Client: The site on the arsenical resistance operon repressor mixes greasy helical surface with charged side chains. How does a small helical binder cover the first without burying the second unpaired?

Target: MAQDFQLYEKKFKALADQKRLEIMYELCQRGQTCVCDLTEIFEMTQSKLSYHLKILLDAGLIVKETKGTWSYYDLNDAEVNNLLSEELCCIFRKTGKGSCC

Starting binder: MESSSEEIKLKFRDKLKALDEGARMLKALAKSGGDPEELEEIIKQMKENLKVAFEYMKEMMKDS

Predicted complex (target, then binder):
């Protein structure tokens, strides 16, 4: 496909969920975050969290890095910037930082 | 601001539904060989819907 519409469909479907949007928001604010911290933040079972993370990972919206025994997740900056404007960066910023991207 | 948080939650849910519906429409049109210009307009609308959904979510998270 000249315009890769299937890739956009996958990304938009992955983001059509409240929990997955919350995960994206949290990663934006914290940066790279380990799976154990995410389970505490969202008060989810690891299996429920892993389900959501897999959907985001398969859509290319987040990246995974293994450091020792721990899995770490972060936004895929290129894809987030492609889908979402600078305005979204301002939406994601919590009051504690005080600046927008 | 201190207006009904239930109204904001409903608007957020409506935007999530719009994202899901738009994604299905995009997939169907792409499979049928839809007009690239039409597909790009859907993508633009979906990006706007996504931005608005994040705005509502941020407002929902301020309820303290």
């Amino acid at each position: 496909m000249a315009q890769d519409f299937q890739l956009y469909e996958k990304k938009f479907k992955a983001l059509a969920d409240q929990k997955r949007l919350e995960i994206m928001y949290e990663l934006c604010q914290r940066g790279q975050t380990c799976v154990c911290d995410l389970t505490e933040i969202f008060e989810m079972t690891q299996s429920k969290l892993s389900y959501h993370l897999k959907i985001l990972l398969d859509a290319g919206l987040i990246v995974k890095e293994t450091k020792g025994t721990w899995s770490y997740y972060d936004l895929n900056d290129a894809e987030v910037n492609n889908l979402l404007s600078e305005e979204l960066c301002c939406i994601f910023r919590k009051t504690g930082k005080g600046s927008c991207c | 601001m201190e207006s009904s948080s239930e109204e904001i939650k409903l608007k957020f849910r409506d935007k999530l539904k719009a994202l899901d519906e738009g994604a299905r429409m995009l997939k169907a049109l792409a499979k049928s060989g839809g007009d690239p210009e039409e597909l790009e307009e859907i993508i633009k609308q979906m990006k706007e819907n996504l931005k608005v959904a994040f705005e509502y979510m941020k407002e929902m998270m301020k309820d303290s």

Consultant: Each round tests that against the best design so far, the reference. Structures and outcomes alike are computed, so a model decides each verdict, not an assay.

Client: In binder helix 1, L16 rests on target A16, D17 and Q18, and A23 on target E9. Does L16A+A23K strengthen binding?

Consultant: No, predicted binding gets far weaker, and the model cannot place the binder reliably. Alanine may leave a gap, or lysine may crowd a tight spot; the pair doesn't separate these.

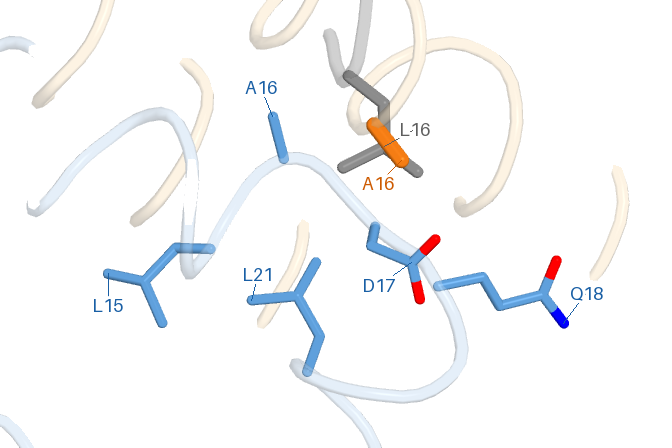
L16A beside target A16, D17 and Q18, with the old side chain gray, the new one orange and target residues blue. Only one of the repeated predictions is pictured each time, with dashes for its possible hydrogen bonds; the text goes by what most predictions agree on, which may be fewer bonds.

Client: P36, in binder helix 2, grazes target F5. Is binding worse or better with P36E?

Consultant: Most likely neither. Glutamate only brushes target A2, so this position seems peripheral.

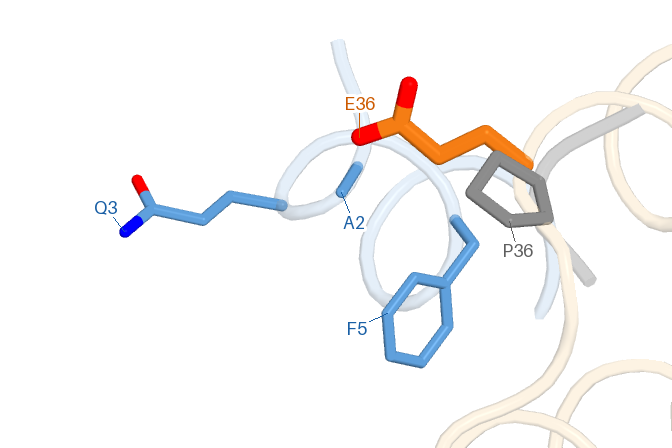
P36E with target A2, Q3 and F5.

Client: Binder F54 sits among target L21, L84, L88, I91 and F92. If we swap in F54M, does the binder hold on differently?

Consultant: Not really; the modelled hold is much the same. Methionine keeps target L84, I91 and F92, suggesting this greasy patch doesn't require a ring.

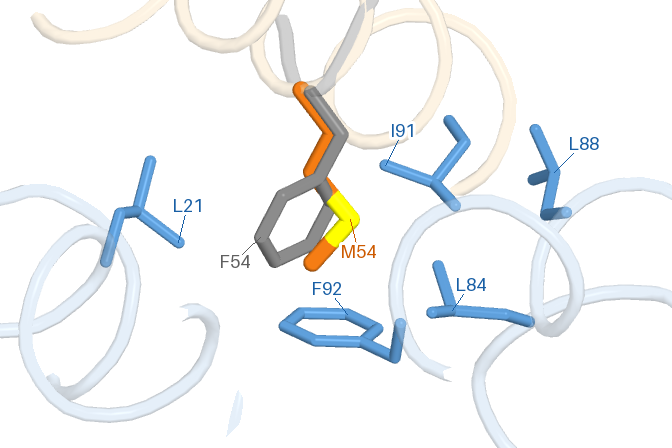
F54M among target L21, L84, L88, I91 and F92.

Client: Binder L26 lies against target F5, Y8 and E9, and F54 is in that same patch. How does L26I+F54L change affinity?

Consultant: It raises predicted affinity, and this becomes the reference. I26 trades target Y8 for F12, while L54 keeps all its neighbours except L88. Binder K47 loses a hydrogen bond to the backbone of target N82. The new shapes may fit better, though neither substitution can claim the gain alone.

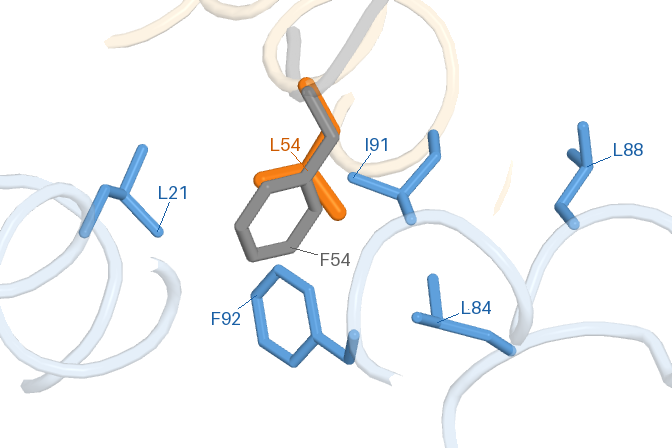
F54L among target L21, L84, L88, I91 and F92.

Client: Binder R24 is near target K13, another positive charge. Does R24P strengthen binding?

Consultant: No, predicted binding stays about the same. Proline skims target E9, which binder I26 stops touching. Relief from repulsion might offset proline's strain on the helix.

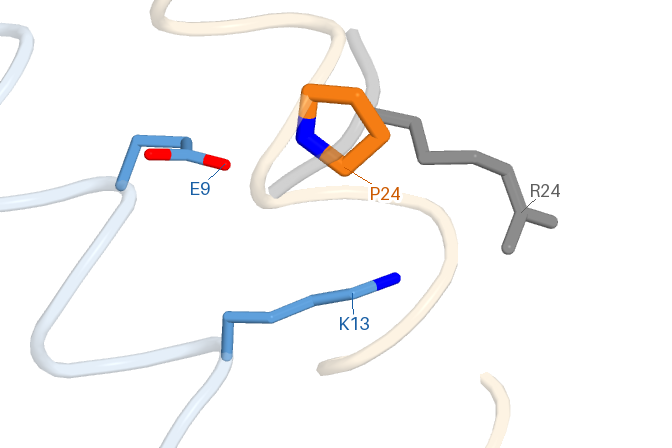
R24P near target E9 and K13.

Client: Binder L19 contacts target A16, and D20 forms a salt bridge with target K13. Is L19K+D20F worse or better?

Consultant: Far worse, most likely, with no trustworthy structure for the complex. The pair puts a charge on a nonpolar contact and removes the partner of target K13; either could be costly.

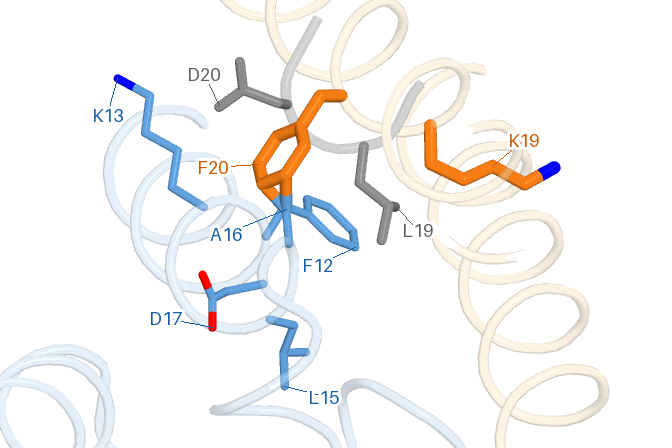
L19K and D20F near target F12, K13, L15 and A16.

Client: Binder E40 just reaches target F5. With E40R, does the hold differ?

Consultant: Not in the prediction. Arginine finds no stable partner, which probably explains why reversing the charge matters little.

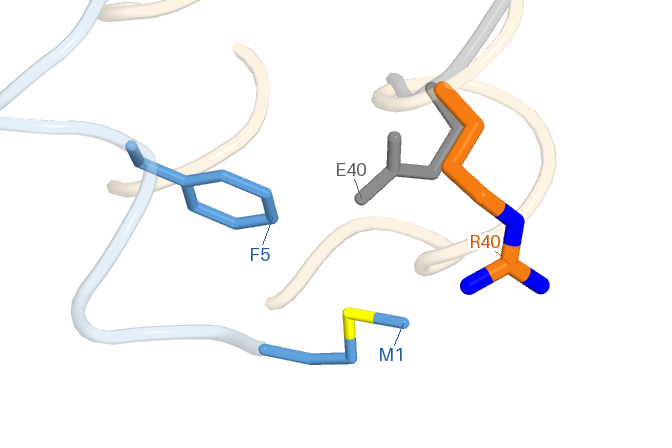
E40R with target M1 and F5.

Client: Binder F12 covers target Q18 and L21, while binder K47 lies along target Y8 and F12. How does F12T+K47I change affinity?

Consultant: It probably lowers it. T12 hardly reaches target Q18, I47 moves to target L88, and binder L54 loses target L84. New contacts form along helix 2, but apparently don't replace what the ring and the long lysine supply.

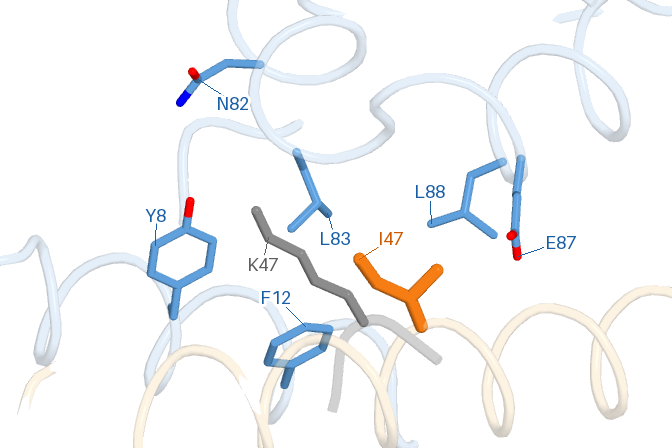
K47I with target Y8, F12, L83 and L88.

Client: Binder L54 touches target L21, L84, I91 and F92. Does L54I strengthen binding?

Consultant: No, computed binding is about level. Isoleucine keeps only target I91 and F92, but binder K51 and K58 pick up contacts with target I91, which may compensate.

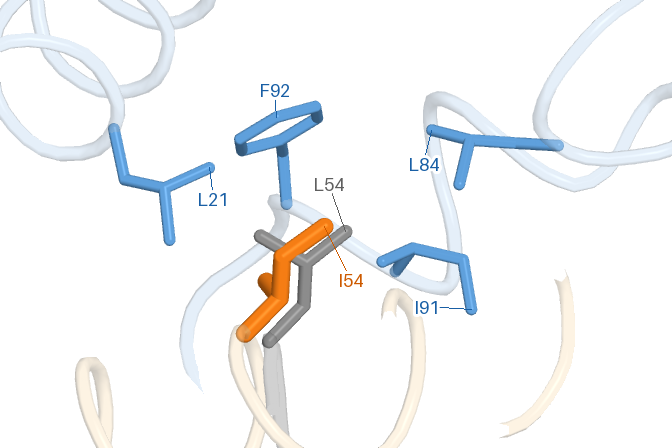
L54I among target L21, L84, I91 and F92.

Client: Binder L19 meets target A16, R24 is near target K13, and P36 grazes target F5. Is L19W+R24Y+P36L worse or better?

Consultant: Much worse, most likely; no dependable binding arrangement emerges. Positions 24 and 36 each tolerate a different substitution, so I suspect tryptophan's bulk at 19, though it isn't isolated.

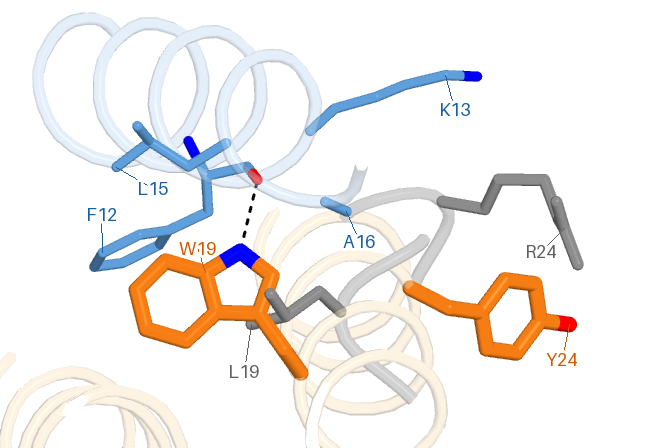
L19W and R24Y near target F12, K13, L15 and A16.

Client: Binder I43 contacts target F5, Y8 and F12, and L54 contacts target L21, L84, I91 and F92. If we swap in I43F+L54M, does the hold change?

Consultant: Yes, the binder is predicted to lose much of its hold. F43 loses target F5, and M54 loses target L84. Since methionine at 54 is harmless in the starting design, a ring fitting poorly among the target's aromatics is the likelier cause.

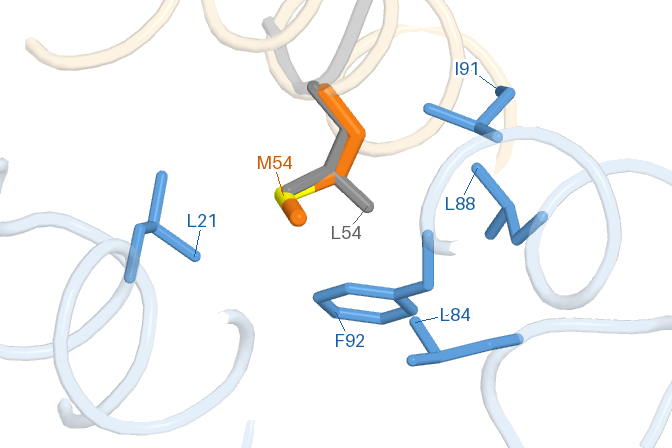
L54M among target L21, L84, L88, I91 and F92.

Client: Binder L39 touches target F5, M46 touches target F12, and K58 has no lasting contact. How does L39K+M46G+K58I change affinity?

Consultant: It probably raises it, giving a new reference. K39 still lies on target F5, G46 scarcely meets target F12, and I58 reaches target Y25. Binder L19 gains target F12 and L15, and binder K47 regains its hydrogen bond. Glycine may let the helices settle differently while isoleucine adds nonpolar contact, but the credit belongs to the set.

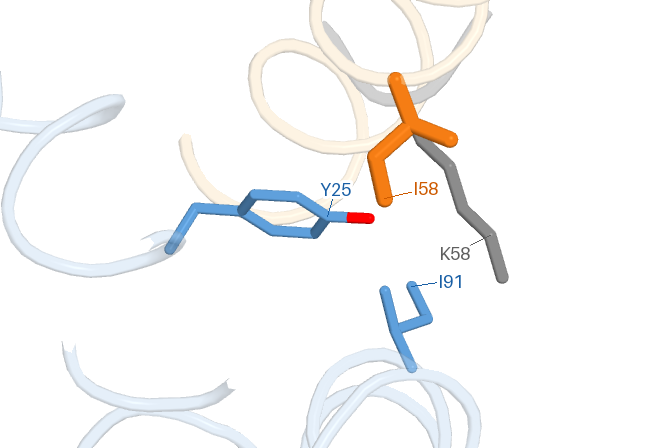
K58I with target Y25 and I91.

Client: Binder F12 covers target Q18 and L21; I26 contacts target F5, Y8, E9 and F12; I43 contacts target F5 and Y8. Does F12V+I26S+I43M strengthen binding?

Consultant: No, it is predicted to be far weaker, and the binder's placement becomes uncertain. Shrinking positions 12 and 26 plausibly strips packing from both ends of the site, and M43 may contribute.

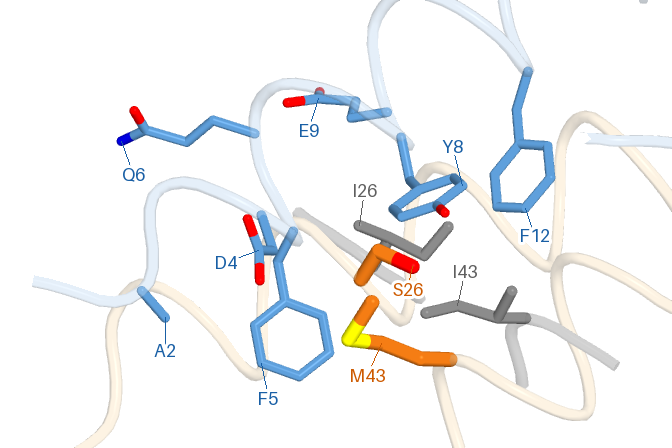
I26S and I43M near target F5, Y8, E9 and F12.

Client: Binder E40 now touches target M1. Is E40M worse or better?

Consultant: Most likely neither. Methionine makes no persistent contact, so the extra grease seems to go unused.

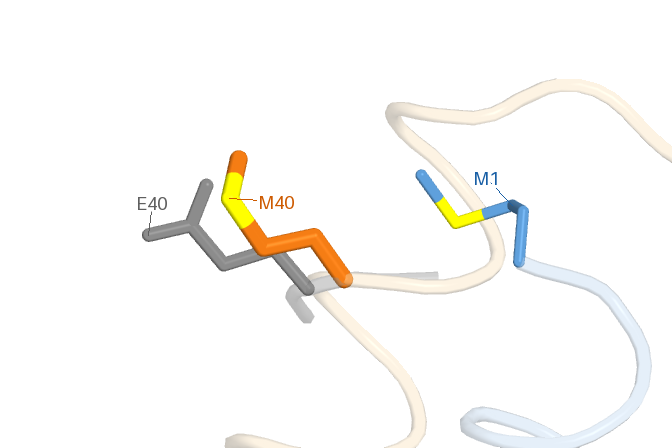
E40M with target M1.

Client: Binder K51 pairs with target E87 and touches L88, while binder E55 touches target I91. With K51R+E55R, does the binder hold differently?

Consultant: Not really, by the prediction. R51 keeps target L88, and R55 takes over the salt bridge to E87, so the trade may be even. Binder D20 also loses its bridge to target K13, without evident net cost.

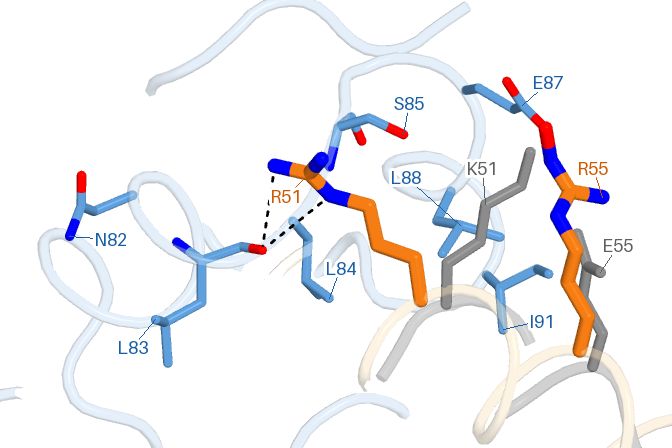
K51R and E55R near target E87, L88 and I91.

Client: Binder K27 lies on target E9, and K51 has its contacts with target E87 and L88. How does K27R+K51R change affinity?

Consultant: It probably leaves it unchanged. R27 keeps target E9 but approaches the positive K13, and R51 keeps only target L88. Binder I58 also leaves target Y25. The bridge to E87 looks dispensable.

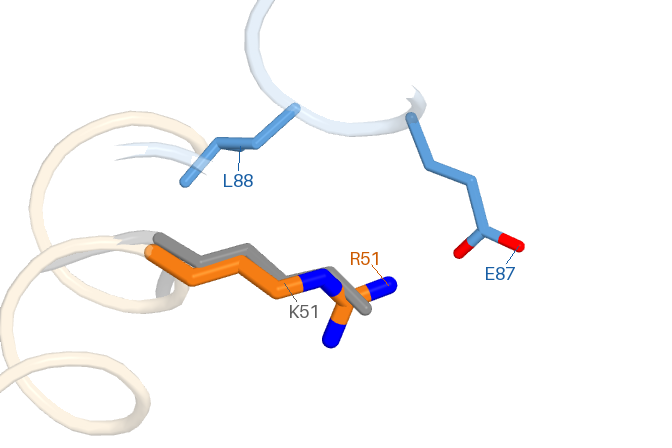
K51R with target E87 and L88.

Client: Binder L29 touches target F5, I43 touches target F5 and Y8, and K51 meets target E87 and L88. Does L29T+I43F+K51N strengthen binding?

Consultant: No, predicted binding is much weaker, with no reliable docking. Phenylalanine at 43 again accompanies a large loss, possibly through crowding, but the shorter polar residues at 29 and 51 could also hurt.

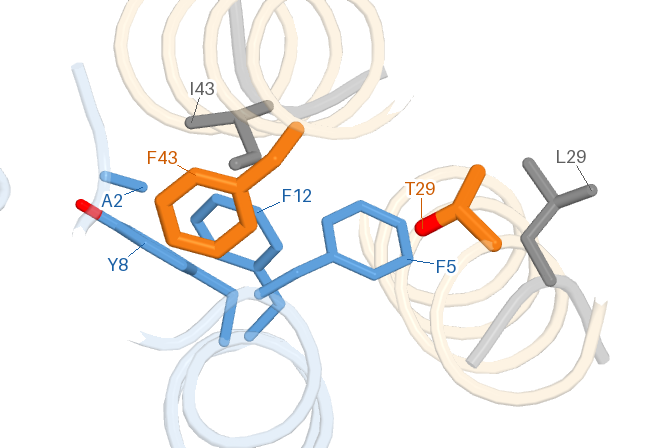
L29T and I43F, laid onto the reference's pose, near target F5, Y8 and F12.

Client: Binder D63, near the end of helix 2, has no regular contact with the target. Is D63M worse or better?

Consultant: Better, most likely, and it becomes the reference. Methionine makes no steady contact either, so its own contacts don't explain this. Elsewhere, binder L50 gains target L83, and binder M57 and I58 gain target F92, as I58 leaves Y25. Removing a negative charge at the helix's C-terminal end may help it settle.

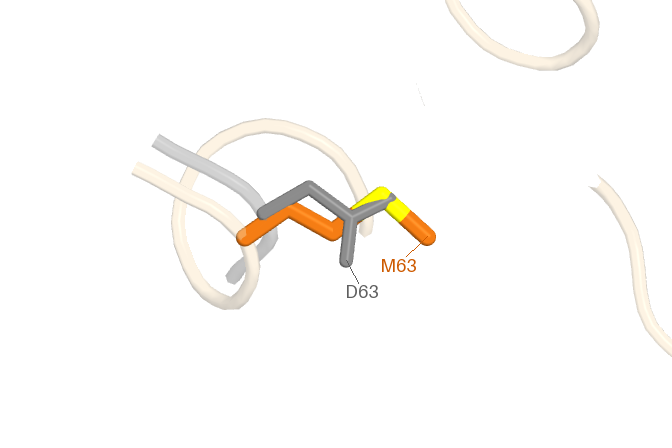
D63M, with no target residue close enough to draw.

Client: Binder A30 touches target F5 and Q6, E40 has no stable partner, and L54 meets target L21, L84, L88 and F92. If we swap in A30I+E40M+L54M, does the hold change?

Consultant: Yes, the modelled hold weakens. I30 keeps the same neighbours and M40 reaches target F5, but M54 loses target L84 and L88. Binder I26 loses target Y8, and L29 loses target F5. Methionine is tolerated singly at 40 and 54 in earlier references, so bulk at 30 may be shifting helix 1.

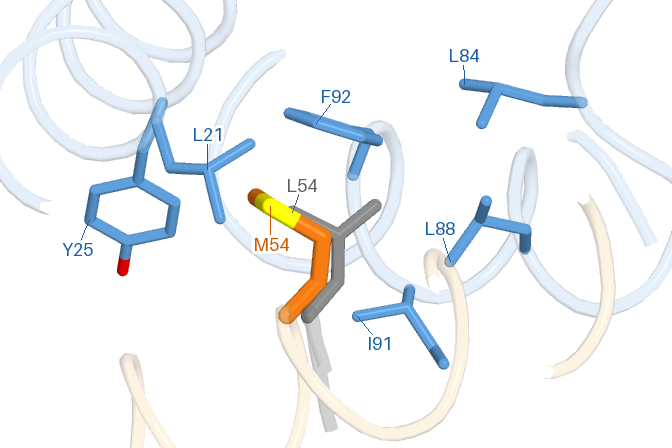
L54M among target L21, L84, L88 and F92.

Client: Which design comes out best overall?

Consultant: The one carrying L26I+L39K+M46G+F54L+K58I+D63M, predicted to bind far better than the start.

Final binder: MESSSEEIKLKFRDKLKALDEGARMIKALAKSGGDPEEKEEIIKQGKENLKVALEYMIEMMKMS

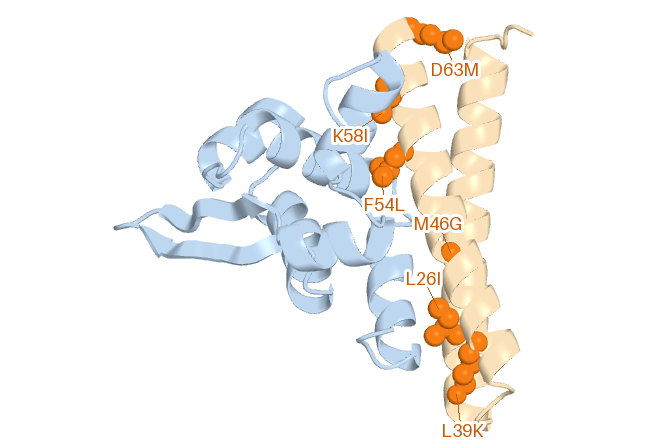
The final complex, with the target pale blue, the binder pale orange and side chains that differ from the start as orange spheres.

Client: What does this target want from a binder?

Consultant: The predictions favor well-fitted nonpolar packing across the site. Target F5, Y8 and F12 are met by isoleucines at binder 26 and 43, with L29 and a small A30 beside them. Binder F12, L16 and L19 cover the stretch from target L15 to L21. The patch around target L21, L84 and F92 suits medium hydrophobic side chains at binder 50, 54, 57 and 58, with some latitude at 54.

Among charged residues, the best design keeps binder D20 paired with target K13, and binder K47 bonded to the backbone of target N82. Other charge changes, at binder 36, 40 and 55, bring no predicted gain.

The predictions argue against shrinking binder 12, 16 or 26, putting charge or great bulk at 19, enlarging 23 or 30, and placing a ring at 43. Each of these warnings comes from combined substitutions, so the blame on any one position remains an inference.